The target was an Hpt domain-containing protein from the Cyanobacteriota/Melainabacteria group.

Target sequence: MGPSVVEESTIPALPDAPVNLKELEQALEIDGAHEIAAGFLEDVASIPEKLSRAVNSKDKEAIRSAAHLLKGCCLIIMAQDTAEKAARMERQAGSGELEHCEQLLPELLQSLQKTVKCLEAYIDES

Starting nanobody, numbered sequentially along the chain: QVQLVESGGGLVQPGGSLRLSCAASGFTIGDLEMYWVRQAPGKGPEWLSHMSSGSDVTKYTDSVKGRFTISRDNAKNTLYLQMNSLKPDDTAVYYCVARRSIYKTRGYWGQGTQVTVSS

Predicted complex (target, then binder):
Amino acid sequence: MGPSVVEESTIPALPDAPVNLKELEQALEIDGAHEIAAGFLEDVASIPEKLSRAVNSKDKEAIRSAAHLLKGCCLIIMAQDTAEKAARMERQAGSGELEHCEQLLPELLQSLQKTVKCLEAYIDES
Amino acid sequence: QVQLVESGGGLVQPGGSLRLSCAASGFTIGDLEMYWVRQAPGKGPEWLSHMSSGSDVTKYTDSVKGRFTISRDNAKNTLYLQMNSLKPDDTAVYYCVARRSIYKTRGYWGQGTQVTVSS
């Protein structure tokens, strides 16, 4: 469980949706948004395992490559938090900061899982 | 080998202009959906502009309409973003994206180019 913040500015008064579905539907219309959501799920299915393996083996290029792919997919699907974390991991791997990649991995995978569940629910409503 | 390489970013004063280039190698961009996307620190990604495959249909997000212009030079296999009247809020990493389908998230990406608008 991540920490929660109780002060007015720190309570999630505006829930951060993992995917900005409103923006996605404006860009692609409803049918297009459903199709790209399904495409995203296919595109990222292997990434959690690839990232975990790359980080655990300290494989700088494998980390960078998988993070780069994930970043791109998340930018297109409007998944802000996952995209930002993937971009950070890509930069850390590129700079050789592999210990930072190890520290970030759980947060990135959790963020990606929230994005995936959001899109699965979205597709199920259609 | 297949790649997209963005260039033309840098530091510019408010009100200034920059032209970003995105050179493709290993594939032809004329048949692809081409995009500019940016992400500022701590903010969500934003689709700025889209140019459709094979046609000159272009779209812009409201925040850049009238200031930014997407164009494509198929002979040079290069996509451009002309950015005028730049504002501090335009500070971000800018990415060039090429995709075969508007329904898939996989495609070709560059590493991005940093644009910083600051006095």

All structures were predicted, and every effect on binding was judged from those models rather than measured.

## Mutant 1: R99W

R99W, in the binder's CDR3 loop, was predicted to be deleterious. The arginine had rested against target I76, whereas the tryptophan mutant could not be placed reliably on the target. A bulky, rigid ring may have been hard to accommodate here. The starting design remained the running best.

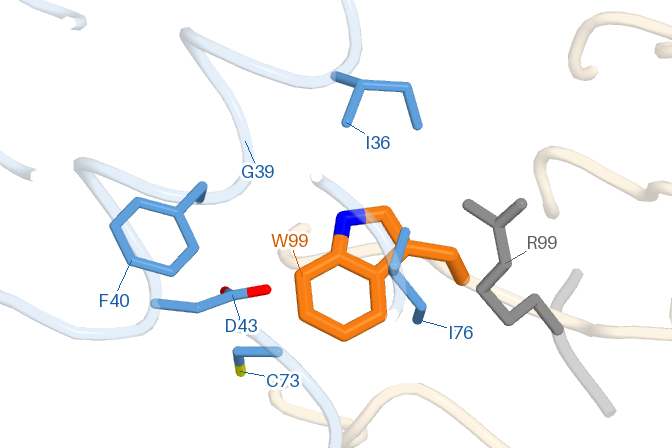
Binder edit R99W, with the old side chain in gray, the new one in orange, and target residues including I36, F40 and I76 in blue. Dashes in these pictures mark polar contacts in a single prediction; only those that persist from model to model count as bonds in the text.

## Mutant 2: R106N

The CDR3 edit R106N was predicted to be neutral and was not kept. Arginine had formed a salt bridge with target D43 and touched target L69. Asparagine gave up both but still hydrogen-bonded to D43 through its backbone and side chain, suggesting that the positive charge was dispensable.

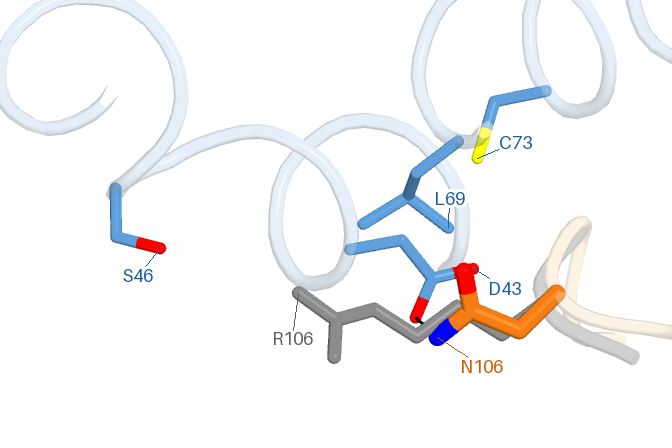
Binder edit R106N with target D43, S46, L69 and C73.

## Mutant 3: T105E

T105E, also in CDR3, gave a poorer predicted binder. Threonine had nestled among target I36, F40, C73 and I76 while hydrogen-bonding to target D43. Glutamate yielded no dependable binding geometry, plausibly because it brought a negative charge to a nonpolar pocket beside an aspartate.

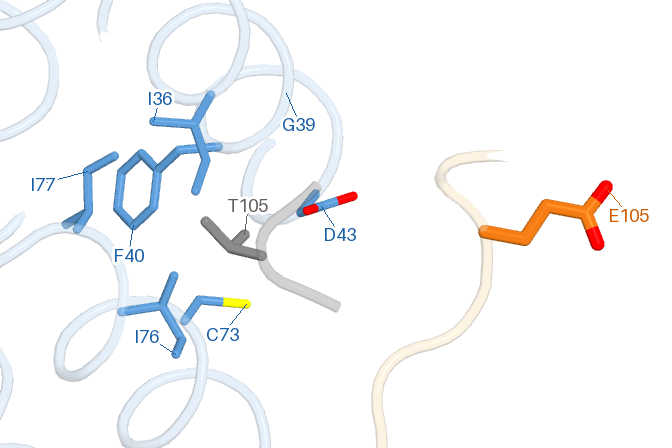
Binder edit T105E laid onto the earlier pose, with target I36, F40, D43, C73 and I76.

## Mutant 4: Y103W

With Y103W in CDR3, predicted binding was essentially unchanged. Tryptophan lay against target G32 and E35 as tyrosine had, so either aromatic ring seemed to suit this helix surface. Binder W47 gained a hydrogen bond to the backbone of target I76, but the edit was not carried forward.

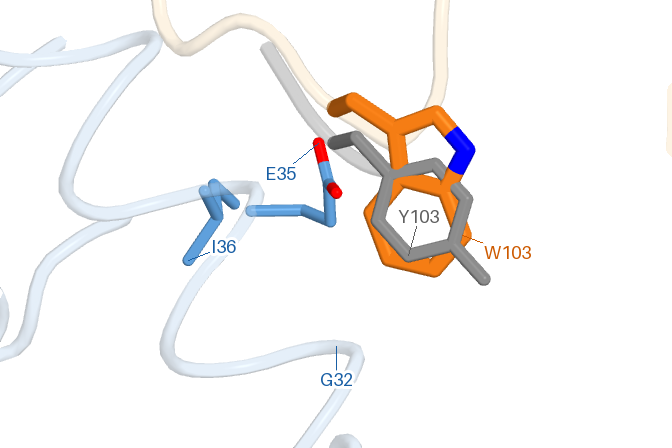
Binder edit Y103W with target G32, E35 and I36.

## Mutant 5: K104Y

The CDR3 mutant K104Y was neither a better nor a poorer predicted binder. Lysine's salt bridge to target E42 gave way to tyrosine contact with target G39, and binder R99 lost its contact with target I76. The gain and losses may have offset one another, and lysine stayed.

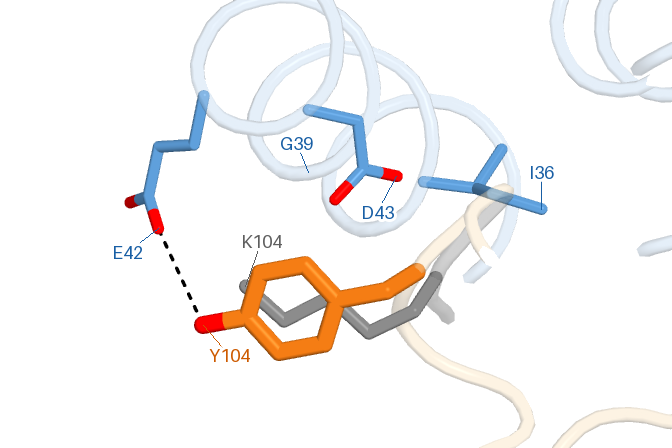
Binder edit K104Y with target I36, G39, E42 and D43.

## Mutant 6: T105R

T105R was predicted to be strongly deleterious. Threonine had fitted between target I36, F40, C73 and I76, but the arginine mutant had no trustworthy placement. Although its charge could complement target D43, arginine was probably too long and polar for the pocket.

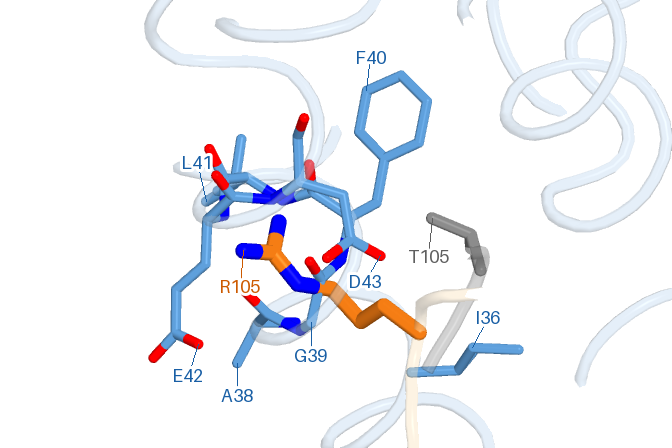
Binder edit T105R laid onto the earlier pose, with target I36, G39, F40, E42 and D43.

## Mutant 7: R99D

The charge reversal R99D was predicted to be neutral. Aspartate lost arginine's contact with target I76 and found no consistent partner, while binder I102 came to touch target L28. Position 99 therefore seemed not to require a positive charge. The edit was not retained.

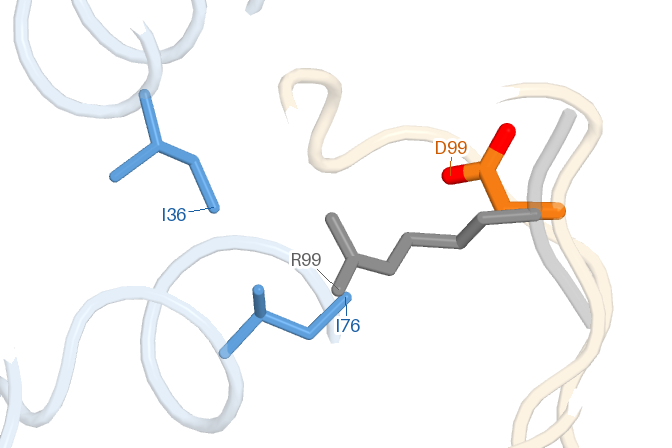
Binder edit R99D with target I36 and I76.

## Mutant 8: R106H

R106H produced a comparable predicted binder. Like asparagine, histidine hydrogen-bonded to target D43 without arginine's salt bridge or its contact with target L69. Binder V97 also settled against target I76. Arginine, asparagine and histidine all shared a backbone hydrogen bond to D43, which may have mattered more than the side chain. The starting design was still the running best.

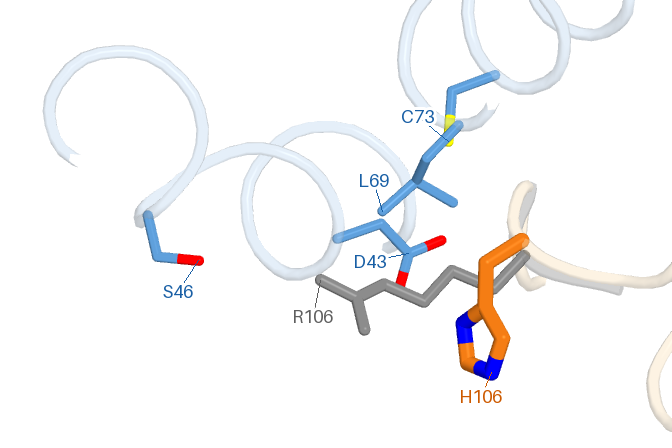
Binder edit R106H with target D43, S46, L69 and C73.

## Mutant 9: V97F

V97F, at the start of CDR3, made a better predicted binder and became the running best. Valine had only grazed target I76, whereas phenylalanine spread across target G72, L75 and I76. Glycine leaves room on a helix surface, and the ring probably filled that space while covering the neighboring hydrophobic side chains. Binder I102 also gained contact with target L28.

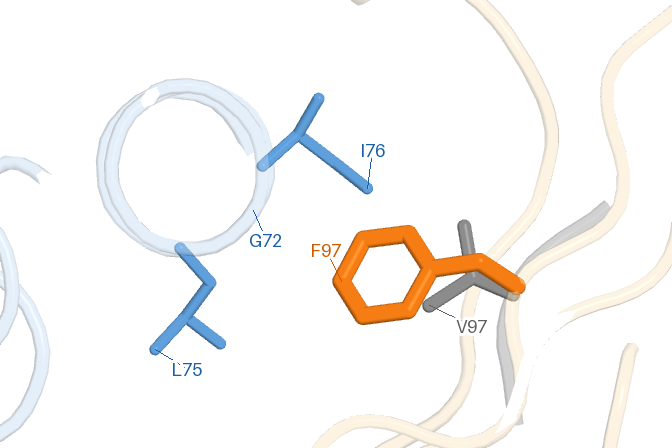
Binder edit V97F with target G72, L75 and I76.

## Mutant 10: T105V

Added to V97F, T105V was predicted to be beneficial and was carried forward. Valine kept the contacts with target I36, F40, C73 and I76, though not I77, and in this model touched target D43 without threonine's hydrogen bonds. The edit replaced a hydroxyl with a methyl group at nearly constant size, which probably suited the nonpolar pocket. Elsewhere, binder E46 came near the like-charged target E23, a potentially unfavorable pairing.

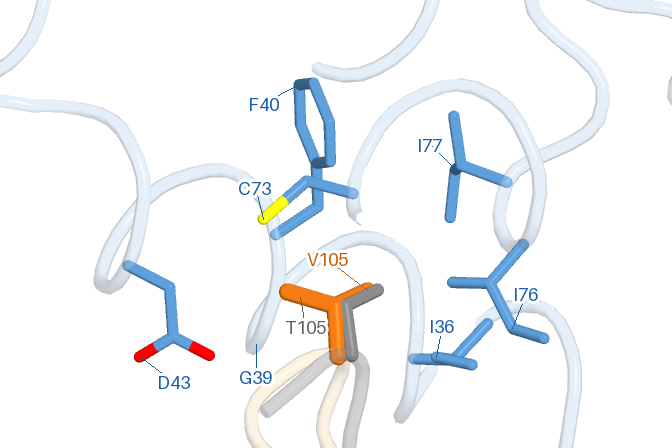
Binder edit T105V with target I36, F40, D43, C73, I76 and I77.

## Mutant 11: V105A

V105A was a poorer predicted binder than the running best, so valine stayed. Alanine touched target F40 and made a backbone hydrogen bond to target D43, but no longer reached I36, C73 or I76. A single methyl group likely left the pocket underfilled. Binder R99 also lost contact with target I76, and binder Q111 lost a hydrogen bond to target E90.

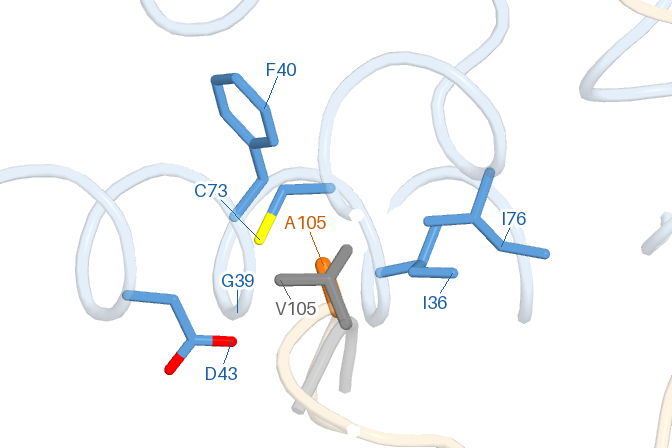
Binder edit V105A with target I36, G39, F40, D43, C73 and I76.

## Mutant 12: K104R

K104R was predicted to be beneficial and joined V97F and T105V in the running best. In that background, lysine had only brushed target I36, E42 and D43. Arginine formed salt bridges with both E42 and D43, presumably because its broad guanidinium group could span the adjacent acids. Binder K59 and R106 also gained hydrogen bonds to the backbones of target Q26 and D43, respectively.

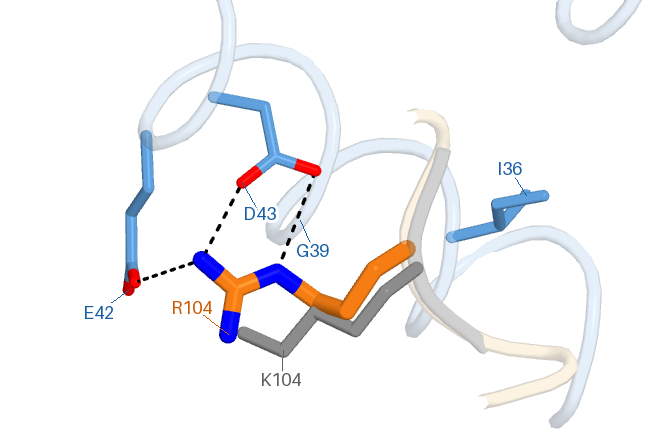
Binder edit K104R with target I36, G39, E42 and D43.

## Mutant 13: V105A with R104 present

Repeated on the new running best, V105A gave a much poorer predicted binder. Alanine retained target F40, C73 and the backbone hydrogen bond to D43, but lost target I36 and I76. Binder R99 lost I76 as well, and binder R106 lost its bond to the D43 backbone. Binder R104 gained contact with target G39, yet apparently could not compensate for an underfilled pocket.

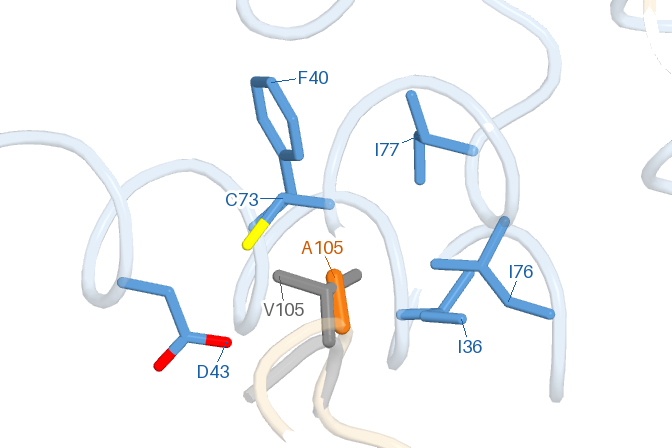
Binder edit V105A with target I36, F40, D43, C73, I76 and I77.

## Mutant 14: V105L

The prediction for V105L was strongly deleterious. Where valine had occupied the pocket, leucine made no consistent target contact. Binder F97 lost target G72 and L75, and binder K59 lost its bond to target Q26, although binder R106 gained a salt bridge to target D43. Leucine is longer than valine and branches farther out, so size and shape seemed to matter alongside hydrophobicity.

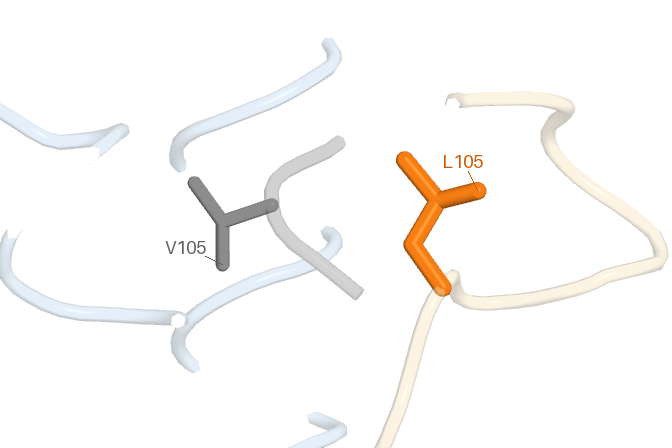
Binder edit V105L, with the old binder laid onto the new pose and no target residue near enough to draw.

## Mutant 15: R99K

R99K yielded a better predicted binder, which became the running best. Arginine had leaned on target I76, whereas lysine only skimmed target I36 and I76. Binder K59 also lost its hydrogen bond to the backbone of target Q26. These contacts did not explain the improvement.

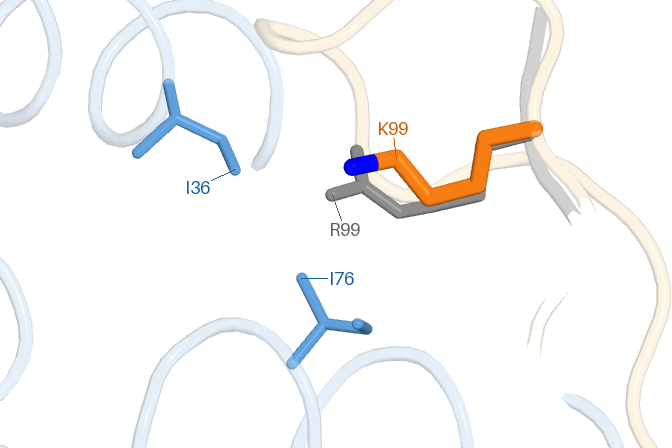
Binder edit R99K with target I36 and I76.

## Mutant 16: Y103D

Y103D was predicted to be highly deleterious and was not kept. Tyrosine had covered target G32 and E35, but the aspartate mutant could not be positioned with any certainty. Loss of the ring and repulsion from E35 were both plausible causes, consistent with the earlier tolerance of tryptophan.

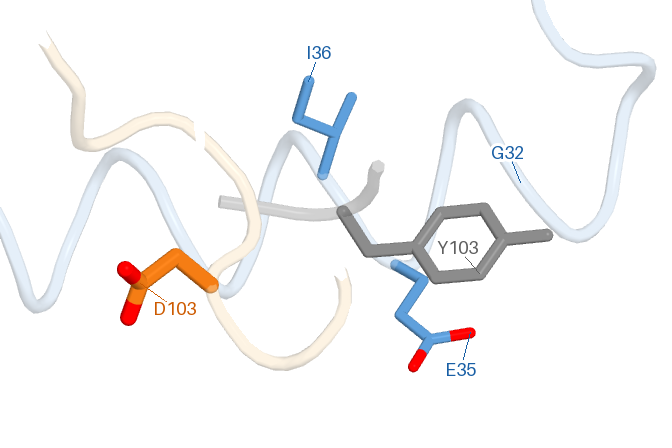
Binder edit Y103D laid onto the earlier pose, with target G32, E35 and I36.

## The overall best design

The overall best carried V97F, R99K, K104R and T105V. It was a far better predicted binder than the starting nanobody, and its interface was modelled with confidence.

Final sequence: QVQLVESGGGLVQPGGSLRLSCAASGFTIGDLEMYWVRQAPGKGPEWLSHMSSGSDVTKYTDSVKGRFTISRDNAKNTLYLQMNSLKPDDTAVYYCFAKRSIYRVRGYWGQGTQVTVSS

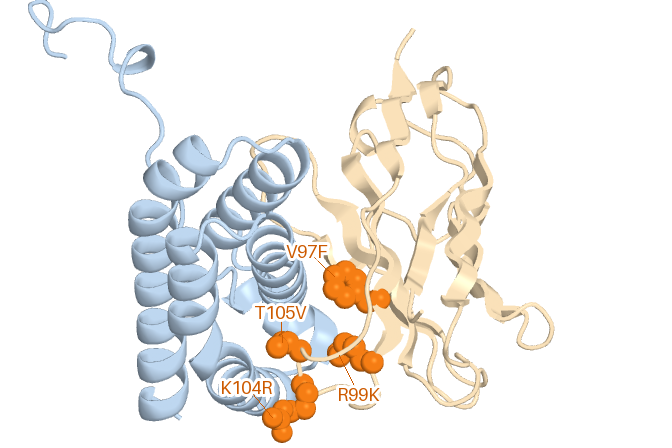
The whole final complex, with the target in pale blue, the binder in pale orange and the side chains that differ from the start as orange spheres.

## What this target wants from a binder

The predictions favored closely fitted hydrophobic side chains in CDR3. Binder position 105 did best with valine, in the pocket formed by target I36, F40, C73 and I76. Position 97 benefited from phenylalanine over target G72, L75 and I76, and position 103 accepted either tyrosine or tryptophan against target G32 and E35.

At the target's acidic E42 and D43, the models favored arginine at binder position 104, while 106 tolerated each polar residue tried. Lysine was preferred at 99, for unclear reasons.

The binder's framework also contributed to the modelled interface, although no edit tested it. Its Q39, P45 and Y95 met target L75, the backbones of its G42 and G44 bonded to target Q80, its W47 covered target A27 and M78, and its W109 and Q111 engaged target H68.

The predictions argued against tryptophan at binder position 99, aspartate at 103, and a side chain at 105 that was charged, smaller than valine or longer than it.